Designing a minibinder for lipoate-protein ligase A

A histidine sits on a helix of lipoate-protein ligase A from Bacteroidales, with a lysine one turn before it and an aspartate one turn after. This is the surface that a 72-residue helical minibinder faces.

Target sequence: MLKVTEYNLPDVELLNHPSHRFMTWIPRQNCIVLGASNRAEEALYAERVEQDAIPVLKRPSGGQTVMLTPGNLLVAVVFAEQTSLQPKVIFHYVNDLIIAAIAGSGIYGLATRGISDISYGNRKISGSSIYRSRNTLLYHAVINVSESASTFEKYLKHPSKEPDYRLGRSHSEFVTSLREIGYPYDVLHLQSAINDSFERELTEE

Starting binder: EPLTKAQERLTALQTRYAPSRAELYRILRFLVRNARKYGRRQKRRVREILEELHDEGVITEDEARRFLDALR

Here is the predicted structure of the unmutated complex.
């Protein structure tokens, strides 16, 4: 049986110290984050996860299990929960901020697909979810900058729920990376581009 | 940072969003400006958001008209 530990990744700090409207971070190692309703044995190839000593965390928010790697960029933004900002508006807004930042490097054709994905055509680049805590909504996303989809397929079983546009495709068929579609920079360059864009749009009054 | 400062900052952030419509307008202005740069699919998506917000009573008919006009 896999050891599953409590979620304690950097984005939770925004809930405790919201003077900063957003943050980005890059994983130092591979880890798996189960959604609140996911069971490790149903979501993961447990033997492969144990053999490779990959940490497994469980987050309190819903959504599908994800694998985080150093080839990913994590993006988190906080909003007040007040009723004028429905989840669909938040997903589109933050996704469009991310897409605009990437377009500044010459990559076009990204769009929101499904509920909250960023996709290139029919292939997913980024997934996101919203976590609700007291009066705060936390948008957090994982952007696949340079990780091979085979890495995800090695450890993650096919999800029990999927967006309609996935059409039953395997992880290797469904997921792509910014690198694969022509993004010429590394994760650190994307992080800087997103931080600069978000400072202009989210913190300037 | 002292807990009192963090609580004051959080309260100010929540108050600014809750009673103020400034954040909503900033978001809608960005979505419209961004959609004008990227074409008909993006414009259709933003139009649908604006219409839904109006139907739910989040924005007025006059507000929706102004954003829809800017979207064109």
């Amino acid at each position: 049986m896999l050891k599953v530990t409590e979620y304690n990744l950097p984005d939770v700090e925004l809930l405790n110290h919201p003077s900063h409207r957003f943050m980005t971070w890059i994983p130092r190692q591979n880890c798996i984050v189960l959604g609140a309703s996911n069971r490790a044995e149903e979501a993961l190839y447990a033997e492969r996860v144990e053999q490779d000593a990959i940490p497994v965390l469980k987050r309190p928010s819903g959504g599908q299990t994800v694998m985080l790697t150093p080839g990913n960029l994590l993006v988190a933004v906080v909003f007040a929960e007040q009723t004028s900002l429905q989840p669909k508006v938040i997903f589109h807004y933050v996704n469009d901020l991310i897409i605009a930042a990437i377009a500044g490097s010459g990559i076009y054709g990204l769009a929101t697909r499904g509920i909250s994905d960023i996709s290139y055509g029919n292939r997913k680049i980024s997934g996101s979810s919203i976590y609700r805590s007291r009066n705060t909504l936390l948008y957090h996303a994982v952007i696949n900058v340079s990780e091979s989809a085979s890495t995800f397929e090695k450890y993650l079983k096919h999800p029990s729920k999927e967006p309609d546009y996935r059409l039953g495709r395997s992880h290797s068929e469904f997921v792509t990376s910014l690198r694969e579609i022509g993004y010429p920079y590394d994760v650190l360059h994307l992080q800087s581009a997103i931080n600069d864009s978000f400072e202009r749009e989210l913190t300037e009054e | 940072e002292p807990l009192t400062k963090a609580q004051e900052r959080l309260t100010a952030l929540q108050t600014r969003y809750a009673p103020s419509r400034a954040e909503l307008y900033r978001i809608l202005r960005f979505l419209v400006r961004n959609a004008r740069k990227y074409g008909r699919r993006q414009k259709r998506r933003v139009r649908e958001i604006l219409e839904e917000l109006h139907d739910e009573g989040v924005i007025t008919e006059d507000e929706a008209r102004r954003f829809l006009d800017a979207l064109r």

All structures and binding effects here are model predictions, not experimental findings. Each mutant is compared with the parent sequence, meaning the best design up to that point.

Mutant 1. Binder Arg45, on helix 3, rests against target His92 and hydrogen-bonds to the Thr112 backbone, while binder loop residue Val58 touches target Ser84. Were the binder to carry arginine 45 to glutamate and valine 58 to threonine, how would it fare? Result: likely worse than the parent sequence. No reliable pose emerges. Glutamate cannot donate a hydrogen bond as arginine does, which may matter, though the threonine could also be responsible.

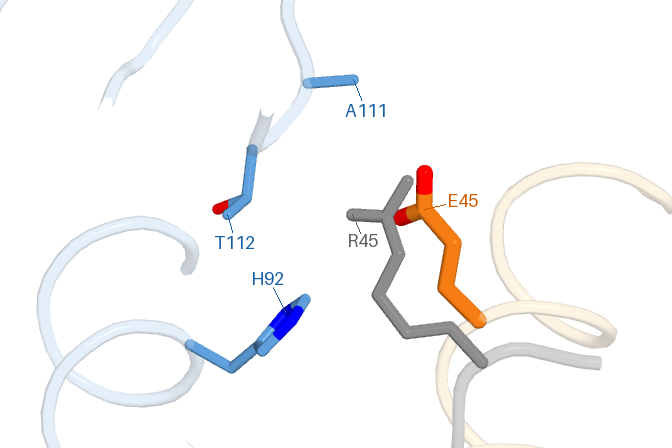
Arginine 45 to glutamate near target His92, Ala111 and Thr112, with the old side chain gray, the new one orange and target residues blue. Dashes in these pictures mark polar contacts in a single prediction; the text goes by what most predictions agree on, which may be fewer bonds.

Mutant 2. Binder loop residues Glu1 and Ala18 make no steady contact with the target. Are glutamate 1 to aspartate and alanine 18 to valine neutral for binding? Result: no, the pair is predicted to be detrimental. The complex cannot be placed with confidence, and the contacts offer no explanation.

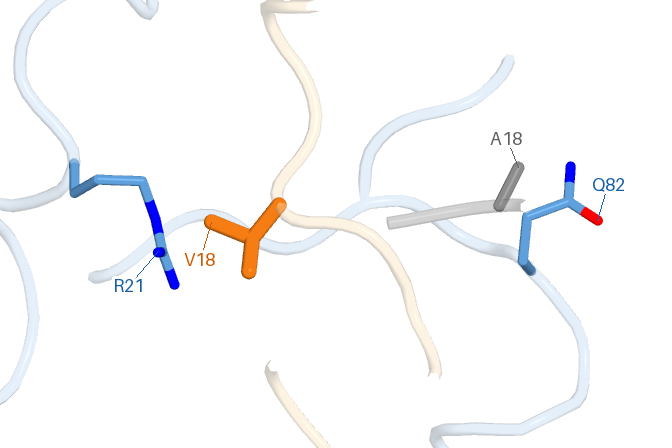
Alanine 18 to valine, overlaid on the parent's pose, near target Arg21 and Gln82.

Mutant 3. On binder helix 1, neither Arg9 nor Gln14 holds on to the target. With arginine 9 to tryptophan and glutamine 14 to phenylalanine, would the binder lose grip? Result: yes, its predicted grip loosens. The pose becomes uncertain. Bulky aromatic rings might disturb the binder's own packing, but no lost contact at these positions accounts for the result.

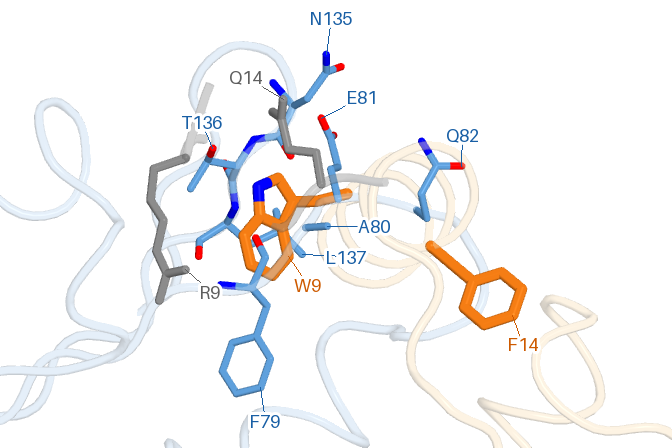
Arginine 9 to tryptophan and glutamine 14 to phenylalanine, overlaid on the parent's pose, near target Phe79 to Gln82 and Asn135 to Leu137.

Mutant 4. Binder Phe30, on helix 2, nestles against target Tyr93, Asp96, Leu97 and Glu201, and binder Arg45 meets His92 and Thr112. Would one anticipate a drop in predicted binding from phenylalanine 30 to tyrosine with arginine 45 to tryptophan? Result: no, comparable binding is expected. Tyr30 keeps the same neighbors, and Trp45 lies on His92 without the backbone bond. The pose shifts, bringing binder Arg16 to target Pro18 and letting binder Asn34 hydrogen-bond to Asp96. Gains and losses may cancel, and the parent stays.

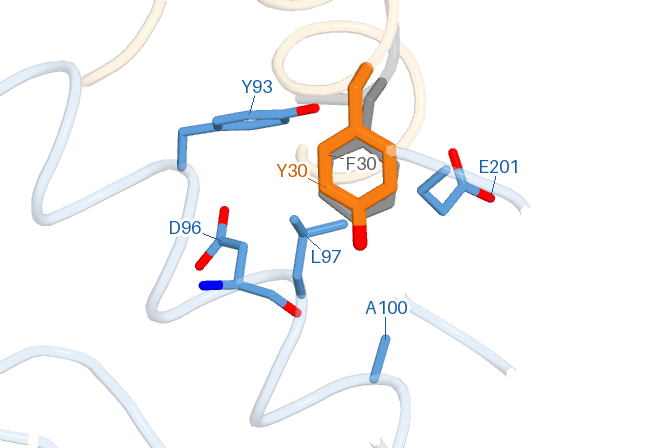
Phenylalanine 30 to tyrosine among target Tyr93, Asp96, Leu97, Ala100 and Glu201.

Mutant 5. Binder Tyr38, on helix 2, only grazes target Ala100 and Ala103. Binder Glu56, on helix 3, hydrogen-bonds to target Gln86 and forms a salt bridge with Lys88. Is binding preserved with tyrosine 38 to tryptophan and glutamate 56 to glutamine? Result: yes, it is predicted to be essentially preserved. Trp38 settles against Ala103 and Tyr108, while uncharged Gln56 keeps the Gln86 bond but gives up the salt bridge. The added packing may offset that loss. Neither change is kept.

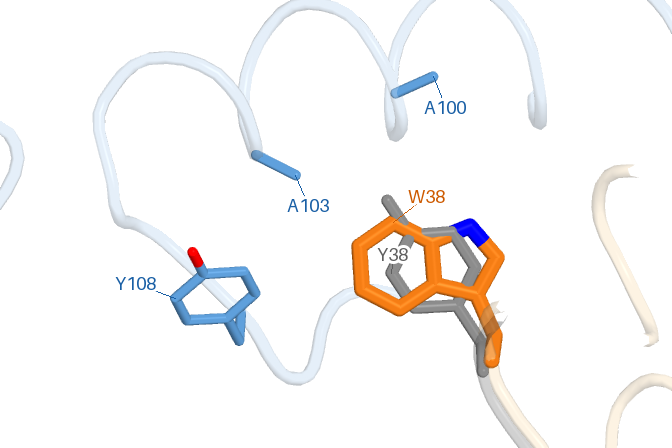
Tyrosine 38 to tryptophan beside target Ala100, Ala103 and Tyr108.

Mutant 6. Binder Tyr38 brushes the same target alanines, and Glu51 on helix 3 has no regular partner. How would a binder carrying tyrosine 38 to glutamine and glutamate 51 to arginine fare? Result: likely better than the parent sequence, and both changes are carried forward. Neither new side chain makes steady contact, so the interface does not explain the gain. Both residues suit helices and might support the binder's fold.

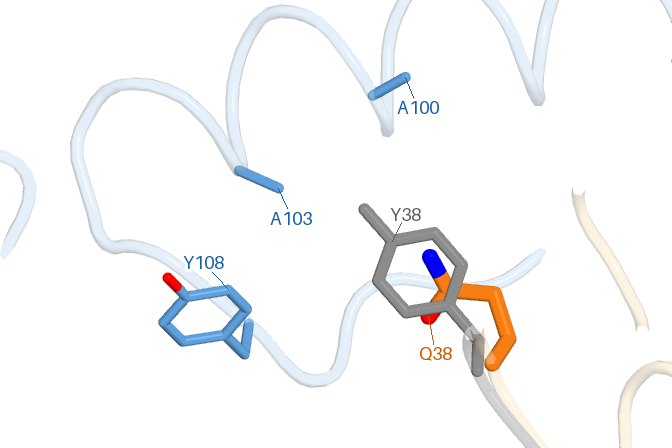
Tyrosine 38 to glutamine near target Ala100, Ala103 and Tyr108.

Mutant 7. Binder Leu13 and Arg16, on helix 1, have no lasting contact with the target. Are leucine 13 to serine and arginine 16 to tyrosine neutral changes? Result: no, together they are computed to be detrimental. The new residues also stay clear, but the pose moves and binder Leu53 leaves target Val89. Serine favors helices less than leucine does, so the effect may travel through the fold.

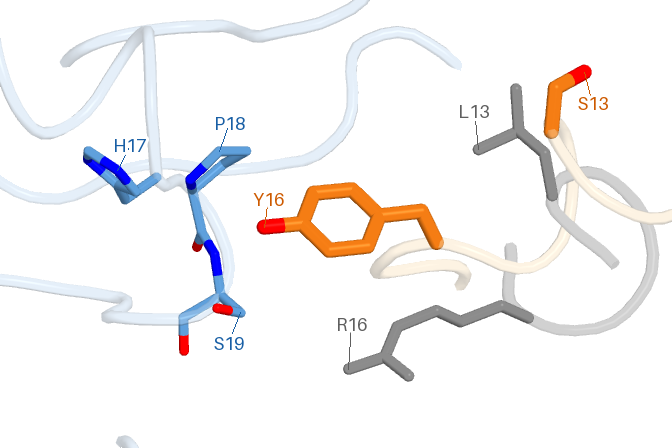
Arginine 16 to tyrosine and leucine 13 to serine, with the old binder overlaid on the new pose, near target His17, Pro18 and Ser19.

Mutant 8. Binder Arg26, on helix 2, now hydrogen-bonds to the backbone of target Glu201, while binder Leu10 has no steady partner on the target. Would leucine 10 to phenylalanine and arginine 26 to aspartate cost the binder its grip? Result: yes, the modelled grip loosens greatly. No dependable pose is found. Aspartate removes a hydrogen-bond donor and would put negative charge near an acidic stretch of the target, a plausible cause, although Phe10 may contribute.

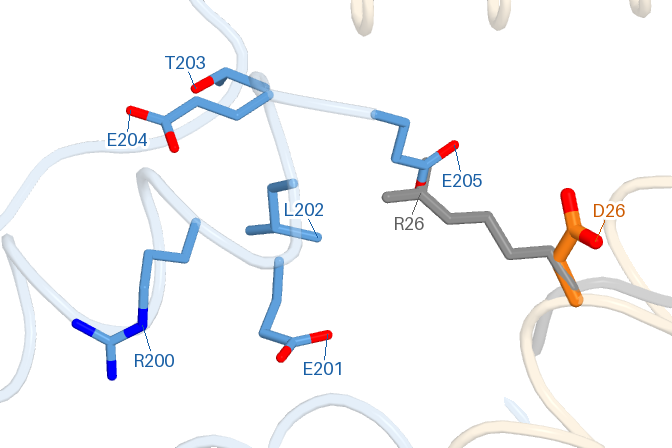
Arginine 26 to aspartate beside target Arg200 to Glu205.

Mutant 9. Binder Ile27, on helix 2, leans on target Tyr93, and in this parent Glu56 only skims target Gln86. Would one anticipate a drop in predicted binding from isoleucine 27 to arginine with glutamate 56 to asparagine? Result: yes, much weaker binding is predicted. The binder has no convincing placement. Arginine probably suits the hydrophobic patch around Tyr93 poorly, and the shorter, uncharged asparagine may add to the damage.

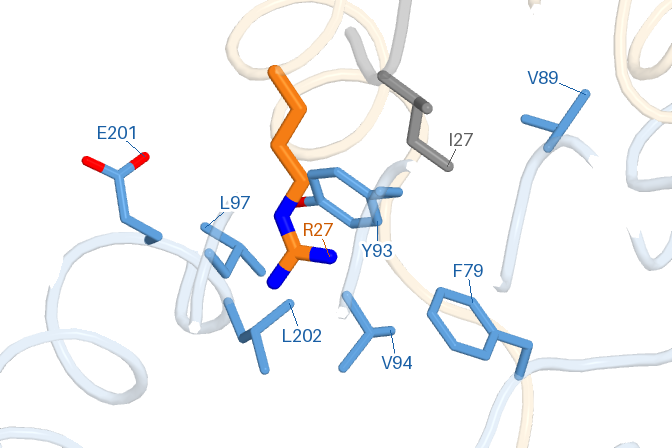
Isoleucine 27 to arginine, overlaid on the parent's pose, among target Phe79, Val89, Tyr93 and Leu97.

Mutant 10. On binder helix 3, Ile49 sits against target His92, while Glu48 makes no firm contact. Is binding preserved with glutamate 48 to aspartate and isoleucine 49 to leucine? Result: preserved and improved, by prediction, so both changes join the parent sequence. Leu49 touches Lys88 as well as His92, and Asp48 remains unengaged. Leucine branches farther from the backbone and may fit this surface better, though it is not tested alone.

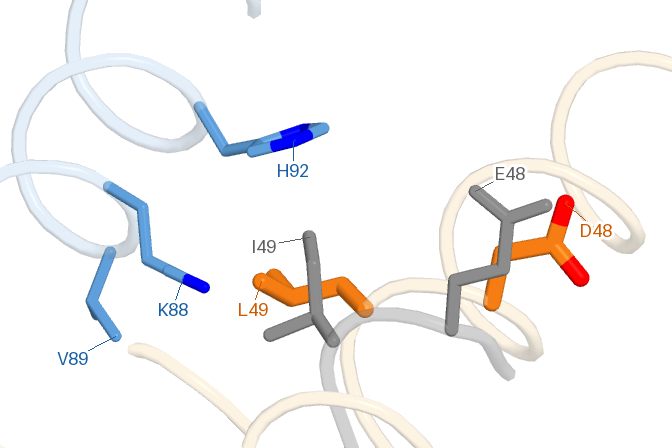
Isoleucine 49 to leucine and glutamate 48 to aspartate near target Lys88, Val89 and His92.

Mutant 11. On binder helix 2, Leu31 packs against target His92 and Asp96, and Arg33 forms a salt bridge with Glu201. Were leucine 31 to tyrosine and arginine 33 to lysine introduced, how would the binder fare? Result: likely far worse than the parent sequence. Lys33 keeps the bridge, and Tyr31 touches Tyr93 and hydrogen-bonds to Asp96 and the His92 backbone. But the pose shifts. Despite fresh contacts from binder Ser20, Glu23 and Arg26, binder Gln42 loses Asp96 and Leu49 leaves Lys88 and His92. The larger ring may be levering helix 3 away.

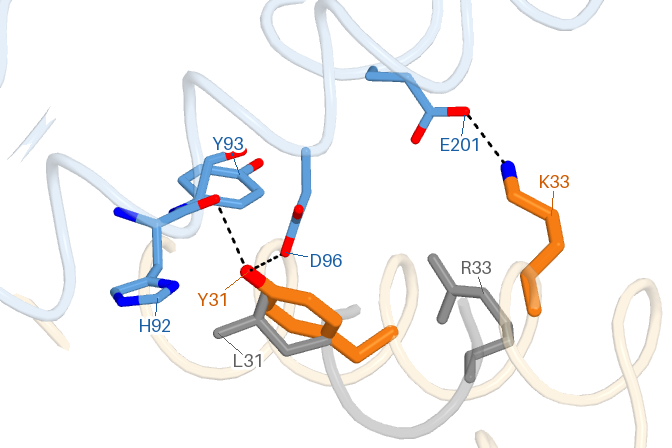
Leucine 31 to tyrosine and arginine 33 to lysine near target His92, Tyr93, Asp96 and Glu201.

Mutant 12. Binder Glu52 and Glu56, a turn apart on helix 3, both form salt bridges with target Lys88. Are glutamate 52 to leucine and glutamate 56 to alanine neutral for binding? Result: no, they are predicted to be strongly detrimental. Leu52 still touches the lysine, but Ala56 has no steady contact. Mutant 5 tolerates losing the charge at 56 with Glu52 present, which suggests that Lys88 needs at least one acidic partner.

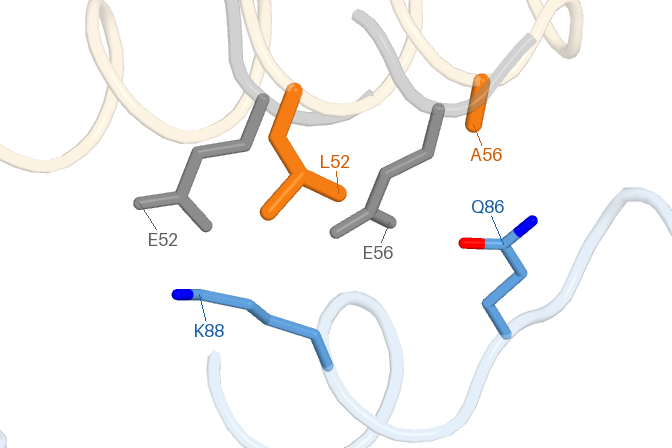
Glutamate 52 to leucine and glutamate 56 to alanine beside target Gln86 and Lys88.

Mutant 13. The binder's own Arg21, on helix 2, grazes target Ser84, and its Arg45 no longer makes steady contact. With arginine 21 to alanine and arginine 45 to serine, would it lose grip? Result: no, its predicted grip tightens, and both changes are kept. Ala21 is unengaged, while Ser45 hydrogen-bonds to target His92 and the Thr112 backbone. Binder Ile27 picks up Leu85 and binder Asn34 bonds to the Asp96 backbone, although binder Glu23 parts from target Arg21 and binder Val58 from Ser84. A compact hydroxyl side chain may let the surfaces close up, but the credit belongs to the pair.

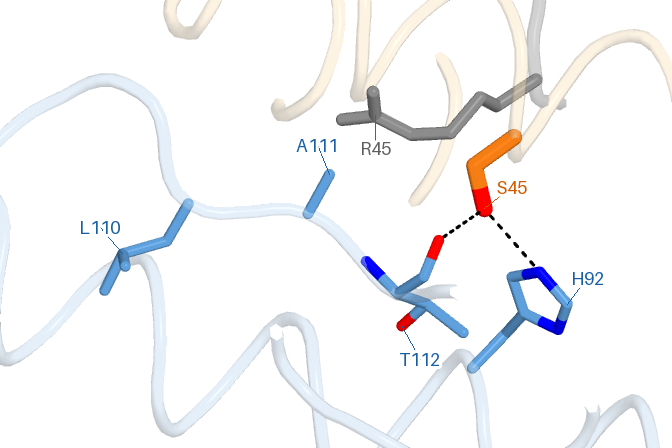
Arginine 45 to serine beside target His92, Leu110, Ala111 and Thr112.

Mutant 14. Binder Arg41, on helix 3, sits near the like charge of target Arg113, and binder Glu56 engages Gln86 and Lys88. Would one anticipate a drop in predicted binding from arginine 41 to tyrosine with glutamate 56 to proline? Result: yes, far weaker binding is predicted. Neither replacement holds a contact, the pose moves, and binder Asn34 loses its bond to the Asp96 backbone. Proline removes the polar side chain and may distort the helix, outweighing any relief from repulsion.

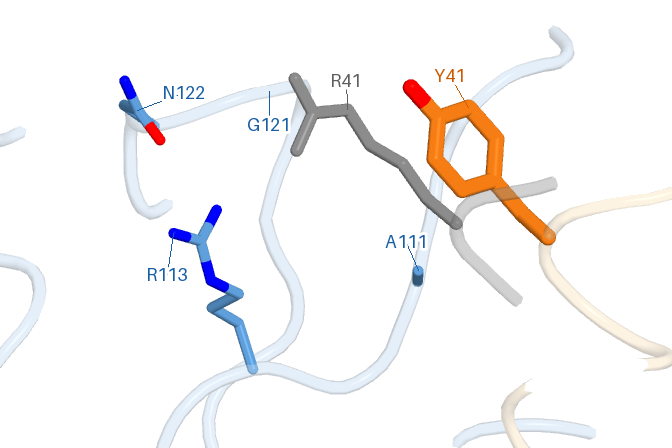
Arginine 41 to tyrosine near target Ala111, Arg113, Gly121 and Asn122.

Mutant 15. Again binder Arg41 faces target Arg113, and Glu56 holds Gln86 and Lys88. Is binding preserved with arginine 41 to tyrosine and glutamate 56 to alanine? Result: no, predicted binding is sharply reduced. No trustworthy pose appears. Alanine suits helices, so proline's distortion is probably not the whole story in mutant 14. Both mutants lose the glutamate, but both also carry Tyr41, so the causes cannot be separated.

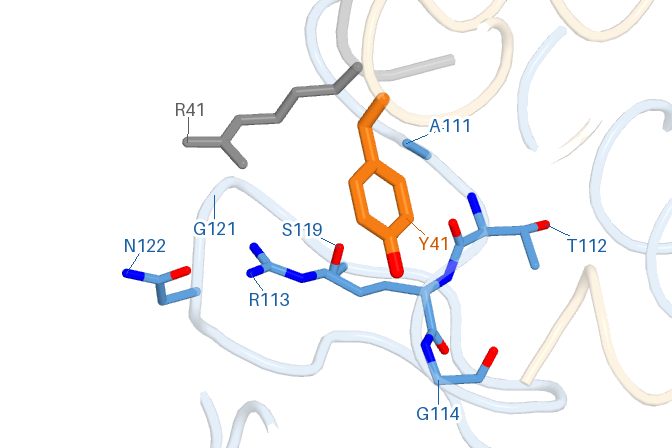
Arginine 41 to tyrosine, overlaid on the parent's pose, near target Ala111 to Gly114, Ser119, Gly121 and Asn122.

Mutant 16. Binder Lys37, on helix 2, has no steady partner, while Leu49 rests on target Lys88 and His92. How would a binder carrying lysine 37 to tyrosine and leucine 49 to methionine fare? Result: likely worse than the parent sequence. Tyr37 stays free and Met49 keeps leucine's neighbors. Binder Leu24 reaches Ser84 and binder Arg41 meets Ala111 and Arg113, but Asn34 loses its bond to the Asp96 backbone. That loss or methionine's flexibility may matter, though the contacts give no clear answer.

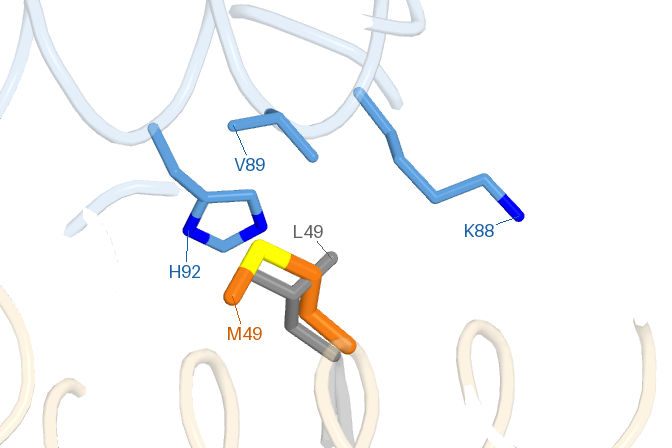
Leucine 49 to methionine against target Lys88, Val89 and His92.

The best design is mutant 13, which has a confidently modelled interface and is predicted to bind far better than the starting binder. It carries Ala21, Gln38, Ser45, Asp48, Leu49 and Arg51.

Final binder: EPLTKAQERLTALQTRYAPSAAELYRILRFLVRNARKQGRRQKRSVRDLLRELHDEGVITEDEARRFLDALR

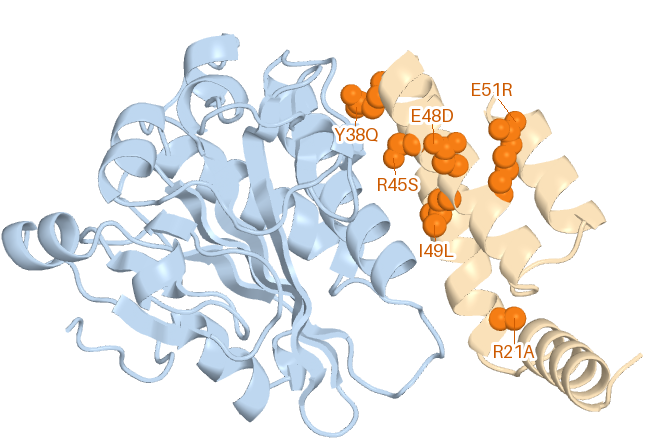
The whole final complex, with the target pale blue, the binder pale orange and side chains that differ from the start as orange spheres.

For this target, the predictions favor a hydrophobic core bordered by polar contacts. Binder Leu24, Ile27, Phe30, Leu31, Leu49 and Leu53 cover the surface running from target Leu85 through Val89 and His92 to Tyr93 and Leu97. Position 30 appears to accept either phenylalanine or tyrosine, while leucine is the best-supported choice at 31 and 49.

Around that core, the models favor amides at binder positions 34 and 42 to hydrogen-bond with target Asp96, and a small hydroxyl at 45 for His92 and the Thr112 backbone. Target Lys88 is served by glutamates at 52 and 56, with the latter also reaching Gln86. Every mutant with something other than glutamate or glutamine at 56 is predicted to bind far worse.

Since the changes come in pairs, the warnings are inferences. The predictions argue against acids at binder positions 26 and 45, arginine at 27, a large ring at 31, and leaving target Lys88 without an acidic partner. They also favor caution with helix 1, where changes lower predicted binding even at residues with no steady hold on the target.